This site asks a binder to do two different jobs at once. Part of the surface is greasy: isoleucine, valine and methionine side chains lie along the helices, and a proline, a valine and a phenylalanine stand out on nearby loops. Around and between them sit charged residues of both signs, with lysines and an arginine on one side and glutamates close by. A binder has to cover the greasy parts with side chains that fit, while placing its own charges opposite the right partners. The target is a CGGC domain-containing protein from bacteria, and the binder is a 94-residue helical minibinder.

Every structure and every outcome here is computed by a prediction model; nothing has been tested in the laboratory.

Target sequence: MAKIGILGCDSTTRSMNCVMIGCFGNLREKKGSFADYPKDEPLNLIGIIHCGGCPTAVGADGIWQKVKALTDYGIDSLHLTSCLVQICPFKDEFIKTIRKDFPQLNIVEGTHPFHDIDAFKKGIRELVSQRAVPPQRMNDLVFKKIKIASDDKMD
Starting binder sequence: NKKIEKLEKEIKEISEKIFEKHLKDDKYGKELRKRFKRAFKNSKSPLELLKELKDLVRDLNFLVIEDDSKEAKNGIKRLMRAYNEYKKEVEKNN

Here is the predicted structure of the unmutated complex.
């Protein structure tokens, strides 16, 4: 049994109303970045943490304490959400700080694939200019709206 | 407070450099730049400005995410660090 922690982007979840359907769907089905676990090994989600939000999450001190709490409950792997990987300017600093003090932790840069990363980034720019973002808009950016030609083409 | 005024000037200068170098002709950048200027002009206290800057600095980061340049990323990092120093100083006085 692999014990999983997830580190998410507070801005996409709280400000842009992402409900993390892609992250949890790929975890349940062992797809995306969860596909590399052994076929017969169950995944157990132990906890979800968020960075604390731009701009206050600068540096790793708050994230470090949250990661420590997850490791105290025995996580084997920490997955950074795919949106965090693509949009957070401090991603590499977070990883460096976590690896320094938790060297046995398997840090994975991703959860779900994107249909089109460039379209996702363009869509984020549009969404940040809107004050109220319906949750369906984030699902569309991740799964189908910009690249509708094949919803089953994740690879 | 001289530290607070210095940090406000620093945040203003860093953000203006990002707008000028990376978002000069961008529609969303022009609107956000106006929101920054209004926040600095109209805020009645450092605490009020701090609250306004939170969303403005976050939004600026997301407007430059397509720019993979090291300069754009470093500018955003500098801005967010300056914001957090400002937050610490403002909260000391409240």
């Amino acid at each position: 049994m692999a014990k999983i922690g997830i580190l998410g982007c507070d801005s996409t979840t709280r400000s842009m109303n992402c409900v993390m359907i892609g992250c949890f769907g790929n975890l349940r089905e062992k797809k995306g970045s969860f596909a590399d676990y052994p076929k017969d090994e169950p995944l157990n989600l132990i906890g979800i943490i968020h960075c604390g939000g731009c701009p206050t999450a600068v540096g790793a001190d708050g994230i470090w304490q949250k990661v420590k709490a997850l490791t105290d409950y025995g996580i084997d792997s920490l997955h950074l959400t795919s949106c965090l990987v693509q949009i957070c300017p401090f991603k590499d600093e977070f990883i460096k700080t976590i690896r320094k003090d938790f060297p046995q932790l398997n840090i994975v840069e991703g959860t779900h694939p994107f249909h089109d990363i460039d379209a996702f980034k363009k869509g984020i720019r549009e969404l940040v200019s809107q004050r109220a973002v319906p949750p369906q808009r984030m699902n569309d950016l991740v799964f189908k709206k910009i690249k509708i030609a094949s919803d089953d083409k994740m690879d | 407070n001289k530290k607070i005024e210095k940090l406000e000037k620093e945040i203003k200068e860093i953000s203006e450099k990002i707008f000028e170098k990376h978002l000069k002709d961008d529609k969303y950048g022009k609107e956000l730049r106006k929101r920054f200027k209004r926040a600095f002009k109209n805020s009645k206290s450092p605490l009020e400005l701090l609250k306004e800057l939170k969303d403005l600095v976050r939004d600026l980061n997301f407007l430059v995410i397509e720019d993979d340049s090291k300069e754009a990323k470093n500018g955003i990092k500098r801005l967010m660090r300056a914001y957090n120093e400002y937050k610490k100083e403002v909260e000391k006085n409240n």

In the starting model, binder helix 3 supplies the centre of the interface. Its Phe62 reaches target residues Ser11, Met16, Ile87, Ile124 and Val128, and its neighbour Leu63 lies against Arg125 and Val128. Binder helix 4 covers the target loops: Met80 touches Cys54, Pro55, Val58 and Phe90, while Lys77 and Arg81 both pair with Glu93. In the loops of the binder, Asp26 and Glu66 form salt bridges with the target's Arg125.

The first candidate carries Arg35Pro/Tyr83Trp, and it is predicted to bind more tightly than the starting design. Residue 35, on binder helix 2, has no steady target contact before or after. On helix 4, Tyr83 rests on the target's Pro55, and Trp83 keeps that contact. A broader aromatic surface against proline may explain the gain, but the pair is not separated here. Both substitutions carry forward into the new parent.

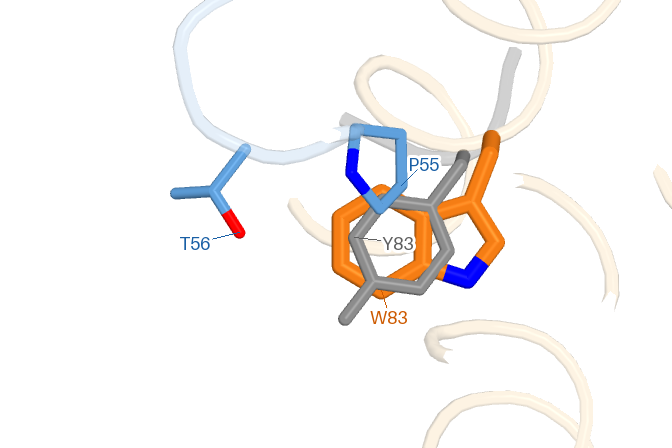
Tyr83Trp in close-up, with the old binder side chain in gray, the new one in orange, and target residues Pro55 and Thr56 in blue. These views use one predicted model apiece and draw its polar contacts as dashes; the text follows the consensus of the predictions, so the two can differ.

Arg58Gln/Lys77Arg comes next and scores level with the parent. Arg58, on helix 3, hydrogen-bonds to the target's Ser15 and lies against Cys54. Gln58 keeps both and adds hydrogen bonds to Ser11 and to the backbone of Cys54. Arg77 gives up the salt bridge that Lys77 makes with Glu93, yet stays on Pro89 and Phe90 and bonds to the backbone of Pro89. Polar contacts appear to be exchanged here rather than won. The parent stays.

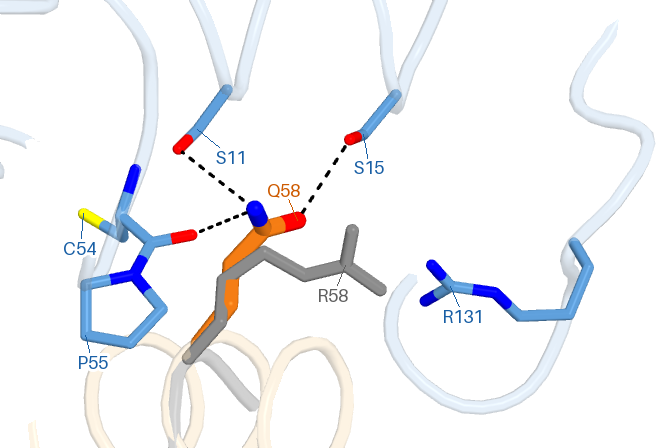
Arg58Gln in close-up, with target residues Ser11, Ser15, Cys54 and Pro55.

Lys54Tyr/Phe62Ser/Ile65Gln follows, and its modelled interaction is far weaker than the parent's. Tyr54 still meets Pro55 and adds Cys54. Ser62, however, has only faint contact where Phe62 filled the greasy centre, and Gln65 keeps Ile87 but loses Lys121 and Ile124. The likely reason is that small or polar side chains replace two hydrophobic ones, though their shares cannot be divided. The parent is unchanged.

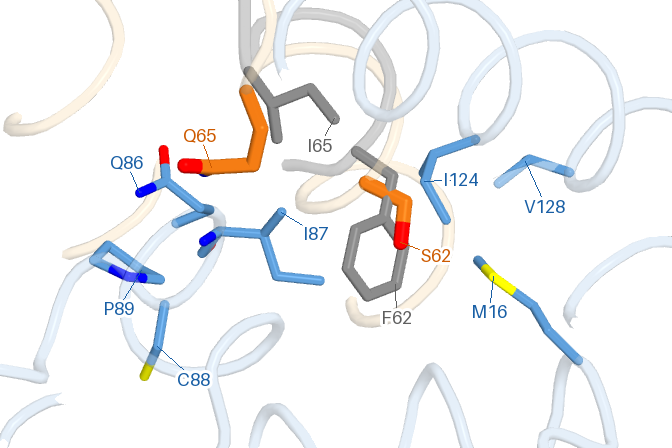
Phe62Ser and Ile65Gln in close-up, with target residues Met16, Ile87, Ile124 and Val128.

With Asp59Thr/Asn84His, the candidate is predicted to bind about as well as the parent. Asp59, on helix 3, touches Val128 and forms a salt bridge with the target's Arg131; Thr59 keeps only the first. On helix 4, Asn84 hydrogen-bonds to the backbone of Pro55, whereas His84 rests on Val58 instead. Neither lost polar link seems essential in this setting. Nothing is carried forward.

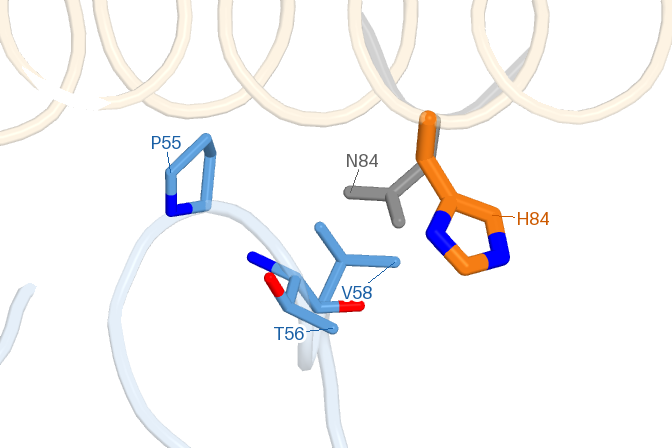
Asn84His in close-up, with target residues Pro55, Thr56 and Val58.

Val57Tyr/Arg81Phe/Trp83Asp is expected to reduce affinity. Tyr57 stays on Pro55, as Val57 does. Phe81 trades the salt bridge with Glu93 for contact with Val58 and Phe90. Asp83 hardly reaches Pro55, which Trp83 covers in the parent. A short, charged side chain is a poor match for proline, so position 83 is the likeliest source of the loss, but the trio leaves that open. The parent stands.

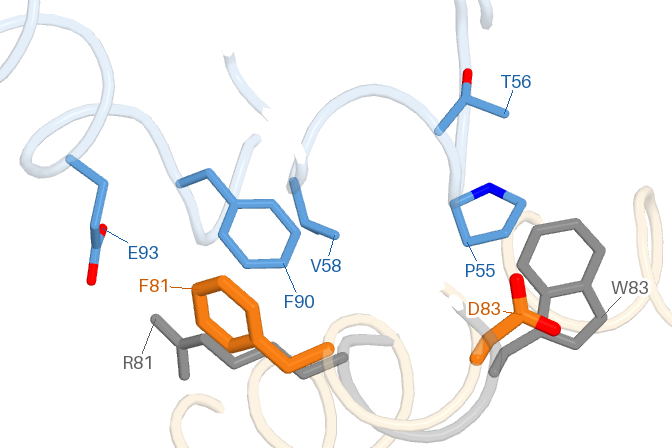
Arg81Phe and Trp83Asp in close-up, with target residues Pro55, Val58, Phe90 and Glu93.

Another triple, Lys27Leu/Asp59Ser/Arg81Glu, also scores below the parent. Residue 27, on helix 2, has no steady target contact in either form. Ser59 retains little of Asp59's contact with Val128 and none of its salt bridge with Arg131. Glu81 replaces a positive charge with a negative one near the target's Glu93, and like charges repel, which is a plausible cause. The effect of Ser59 cannot be excluded. The parent is kept.

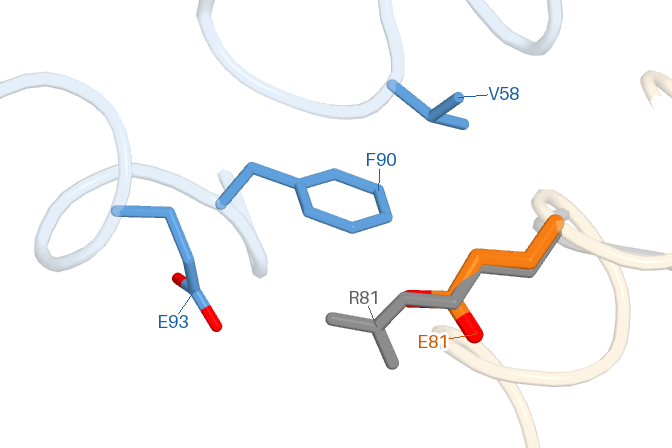
Arg81Glu in close-up, with target residues Val58, Phe90 and Glu93.

For Val57Ile/Glu66Ser/Lys77Arg, predicted binding is essentially unchanged. Ile57 holds Pro55 just as Val57 does. Ser66 loses the salt bridge with Arg125 and most of Glu66's contact with the lysines beside it. Arg77 again exchanges the Glu93 salt bridge for a hydrogen bond to the backbone of Pro89. The contacts do not show why losing two salt bridges costs so little. The parent remains.

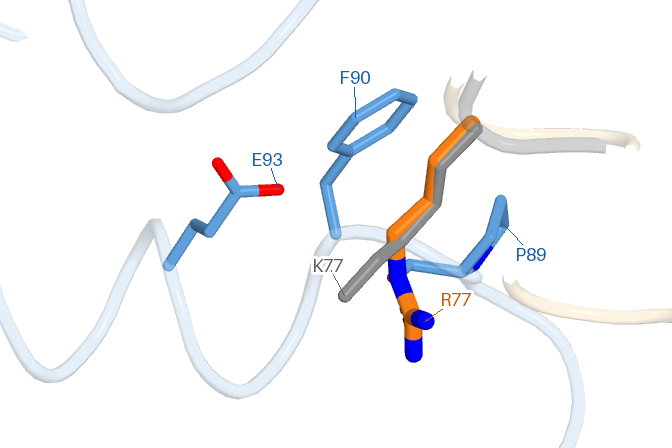
Lys77Arg in close-up, with target residues Pro89, Phe90 and Glu93.

The candidate with Tyr28Leu/Lys54Arg scores about even with the parent. Tyr28, on helix 2, lies against Glu126 and Ser129 of the target; Leu28 keeps Ser129 and moves from Glu126 to Arg125. Arg54 holds Pro55 as Lys54 does, with the same charge. This edge of the interface seems to accept different side chains. Neither substitution is adopted.

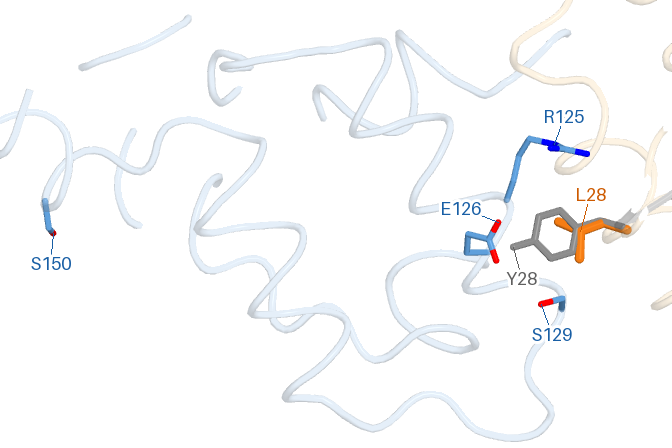
Tyr28Leu in close-up, with target residues Arg125, Glu126 and Ser129.

Arg58Gln/Asp59Asn/Phe62Tyr is predicted to bind more weakly than the parent. Gln58 bonds to Ser11 and the Cys54 backbone but no longer to Ser15. Asn59 has little left of the Val128 contact and no salt bridge with Arg131. Tyr62 keeps every contact of Phe62 and even gains a hydrogen bond to Ser11. One possible reason is the cost of placing a polar hydroxyl in a greasy pocket, though Asn59 may contribute. The parent carries on.

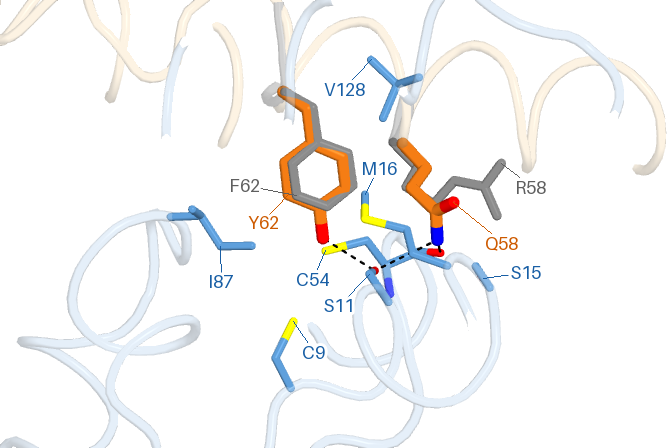
Arg58Gln and Phe62Tyr in close-up, with target residues Ser11, Ser15, Met16, Cys54, Ile87 and Val128.

Lys27Arg/Lys54Gly/Asp59Gln leaves the score much where the parent has it. Arg27 is as far from steady contact as Lys27. Gly54, with no side chain, all but gives up Pro55. Gln59 stays on Val128 and adds Ser129, without the salt bridge to Arg131. The Lys54 contact therefore looks minor, unless Gln59 compensates for it. The parent does not change.

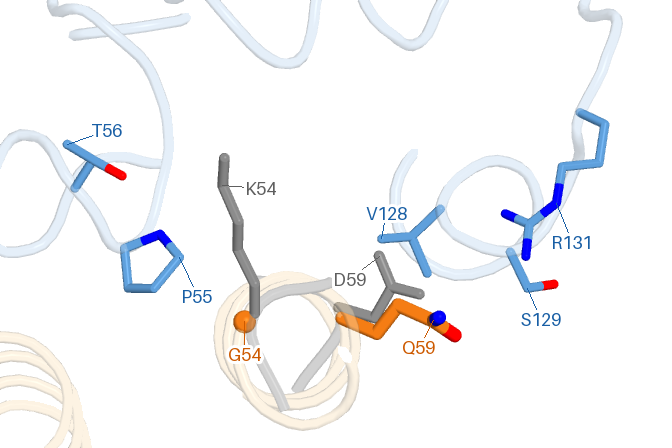
Lys54Gly and Asp59Gln in close-up, with target residues Pro55, Val128, Ser129 and Arg131.

Lys27Arg/Lys73Thr/Arg81Tyr is expected to enhance affinity over the parent. Arg27 again makes no steady contact. On helix 4, Thr73 now touches Pro89, which Lys73 does not. Tyr81 gives up Arg81's salt bridge with Glu93 and lies on Val58 and Phe90 instead, while the unchanged Asn84 gains contact with Thr56 and Val58. An aromatic ring suits those hydrophobic neighbours, but the credit is shared among the three. All three join Pro35 and Trp83 in the new parent.

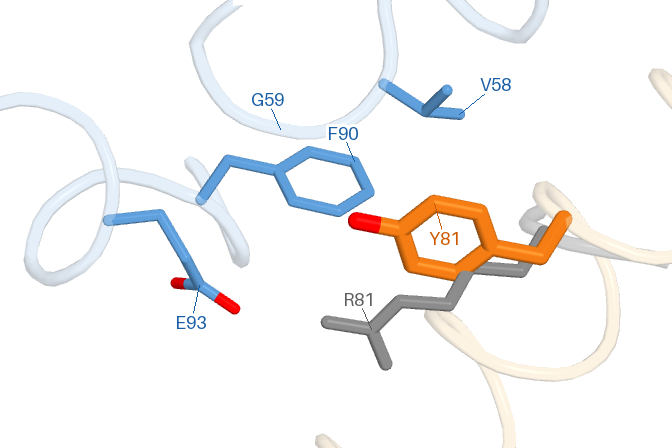
Arg81Tyr in close-up, with target residues Val58, Gly59, Phe90 and Glu93.

Measured against this new parent, Tyr28Trp/Lys77Leu is predicted to diminish binding. Trp28 touches Ser129 where Tyr28 touches Glu126. Leu77 keeps Pro89 and Phe90 but cannot pair with Glu93. With Arg81 already gone, Lys77 is the only residue in the parent that forms a salt bridge with that glutamate, so losing its charge may matter more now. Trp28 could also play a part. The parent holds.

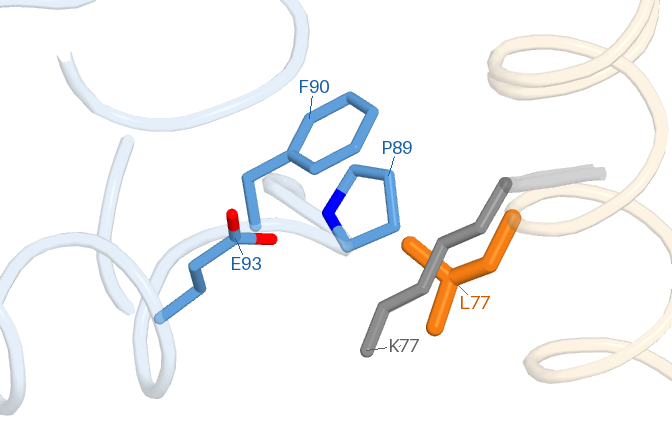
Lys77Leu in close-up, with target residues Pro89, Phe90 and Glu93.

Pro35Arg/Phe62Leu/Ile65Val matches the parent in predicted binding. Residue 35 returns to arginine, still without target contact. Leu62 loses Met16 but keeps Ser11, Ile87, Ile124 and Val128. Val65 keeps Ile87, Lys121 and Arg125 and drops Ile124. All the new side chains at the greasy centre are still hydrophobic, which probably explains the tolerance. The parent is retained.

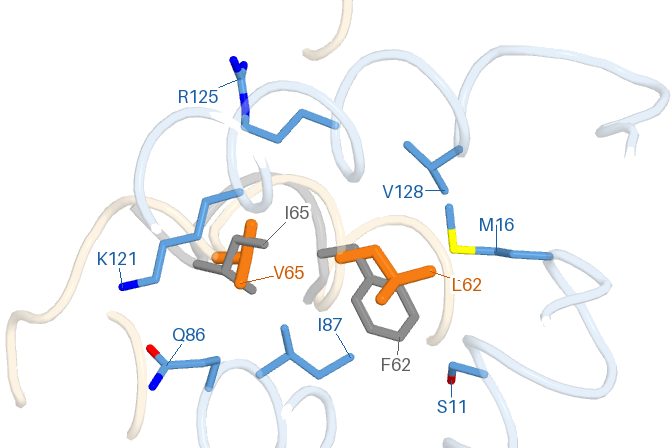
Phe62Leu and Ile65Val in close-up, with target residues Ser11, Met16, Ile87, Lys121, Arg125 and Val128.

In Phe62Asn/Thr73Ala, the modelled interaction gets weaker. Asn62 bonds to Ser11 and still meets Met16, Ile124 and Val128, but it loses Ile87. Ala73 has almost none of Thr73's contact with Pro89. A polar amide in place of a large aromatic ring is the likelier cause, although the smaller change at 73 is not ruled out. The parent stays as it is.

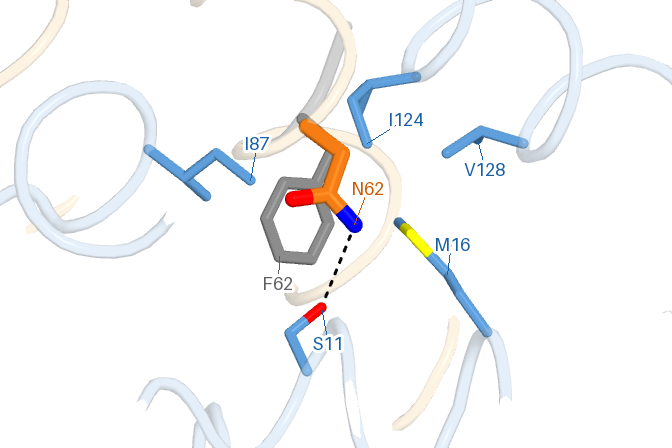
Phe62Asn in close-up, with target residues Ser11, Met16, Ile87, Ile124 and Val128.

Tyr28Lys/Pro35Arg/Ile65Val makes no clear difference to the score. Lys28 stays beside the target's Glu126, where its positive charge is at least compatible. Arg35 is again out of contact, and Val65 keeps Ile87, Lys121 and Ile124 while losing Arg125. None of these is taken up.

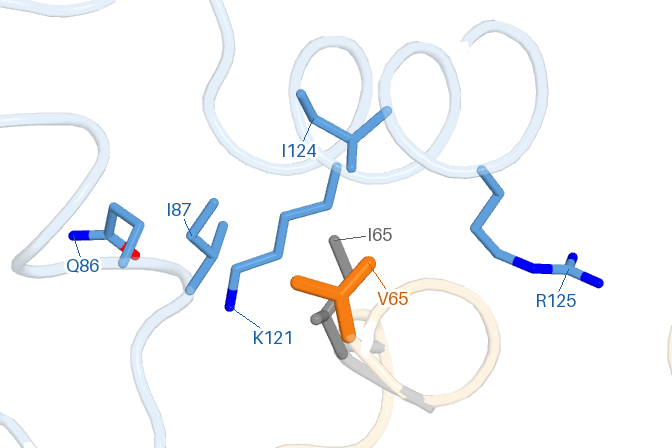
Ile65Val in close-up, with target residues Ile87, Lys121, Ile124 and Arg125.

Leu63Asp/Lys77Tyr/Met80Trp scores far below the parent, and the binder shifts to a different position on the target. Asp63 and Tyr77 have no steady contact, and Trp80 touches Pro89 instead of Met80's Cys54, Pro55 and Phe90. Tyr28, Asp59 and Phe62 lose contacts too. Because the whole binder moves, these losses cannot be assigned to single residues. The parent is kept.

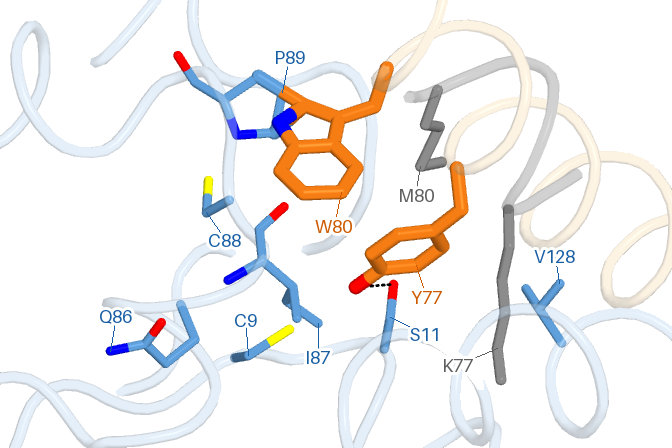
Lys77Tyr and Met80Trp in close-up, with the old binder laid onto the new pose and target residues Ser11, Ile87, Pro89 and Val128.

Asp26Tyr/Phe62Met is predicted to bind more weakly. Tyr26 rests on Arg125 but cannot replace the salt bridge that Asp26 makes there. Met62 loses Met16 and keeps the other contacts of Phe62, the same set that Leu62 keeps without a penalty. The lost charge pair is therefore a reasonable suspect, though not an isolated one. The parent is unaltered.

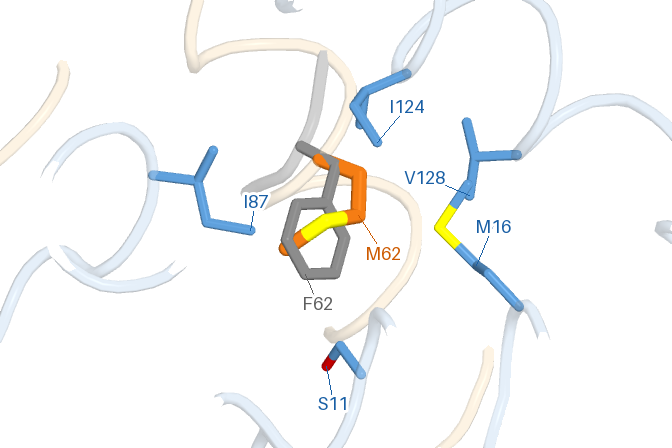
Phe62Met in close-up, with target residues Ser11, Met16, Ile87, Ile124 and Val128.

Leu63Asp/Trp83Gln scores far below the parent, and the model can no longer place the binder reliably, so its new contacts cannot be read. In the parent, Leu63 lies on Arg125 and Val128 and its backbone bonds to Arg125, while Trp83 covers Pro55. A charged side chain is a poor substitute for leucine beside Val128, but Gln83 may share the blame. Neither substitution is kept.

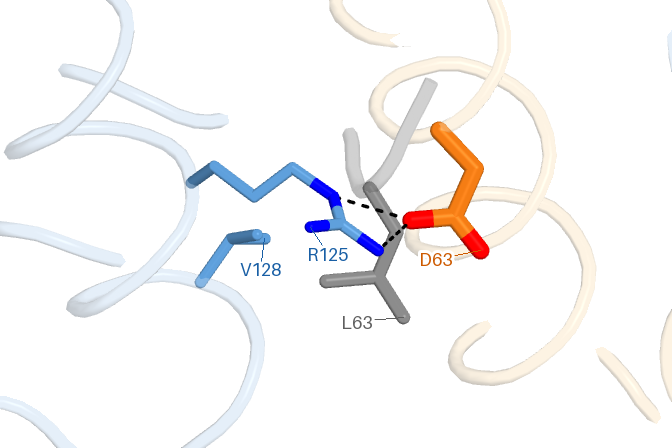
Leu63Asp in close-up, with target residues Arg125 and Val128.

The best design overall is thus the parent with Lys27Arg, Arg35Pro, Lys73Thr, Arg81Tyr and Tyr83Trp, which is predicted to bind more tightly than the starting design.

Best binder sequence: NKKIEKLEKEIKEISEKIFEKHLKDDRYGKELRKPFKRAFKNSKSPLELLKELKDLVRDLNFLVIEDDSKEATNGIKRLMYAWNEYKKEVEKNN

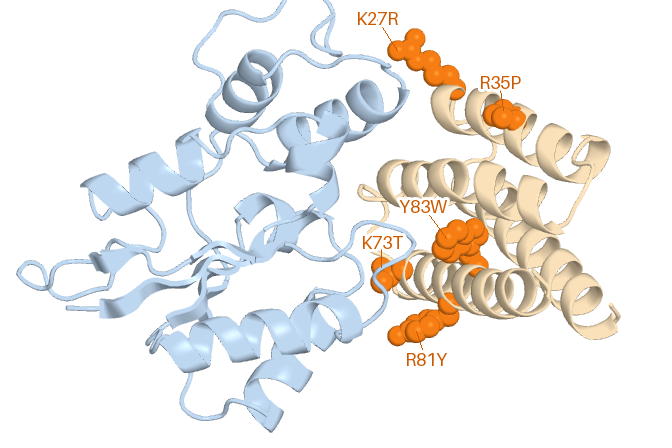
The whole complex, with the target in pale blue, the binder in pale orange, and the side chains that differ from the start as orange spheres.

The predictions favor a binder that keeps its centre greasy. Position 62 wants a large hydrophobic side chain: phenylalanine is best supported and leucine is tolerated, while serine, asparagine, tyrosine and methionine all appear in weaker candidates. Position 65 accepts isoleucine or valine; glutamine appears only in a much weaker one. Leucine at 63 looks important, since aspartate is present in both candidates where the binding position shifts or becomes unreliable, though never alone.

Over the target loops, tryptophan at 83 suits Pro55, and tyrosine at 81 suits Val58 and Phe90. Both arrive alongside other substitutions, but Pro35 seems an unlikely source of the first gain, because returning it to arginine twice costs nothing visible. Acidic residues at 81 and 83 are best avoided. Phenylalanine at 81 remains unresolved, and methionine at 80 is the safer choice over tryptophan.

Charge matters in a few places. Position 77 favors lysine or arginine near Glu93, and aspartate at 26 is worth keeping opposite Arg125. Positions 28, 54, 57, 58, 59, 66 and 84 each accept at least one replacement without a clear change, so they offer room to adjust other properties, with the caution that Trp28, Ser59 and Asn59 occur in weaker candidates. Asn61 and Ile76, both against Pro89, are never varied, so their importance remains open.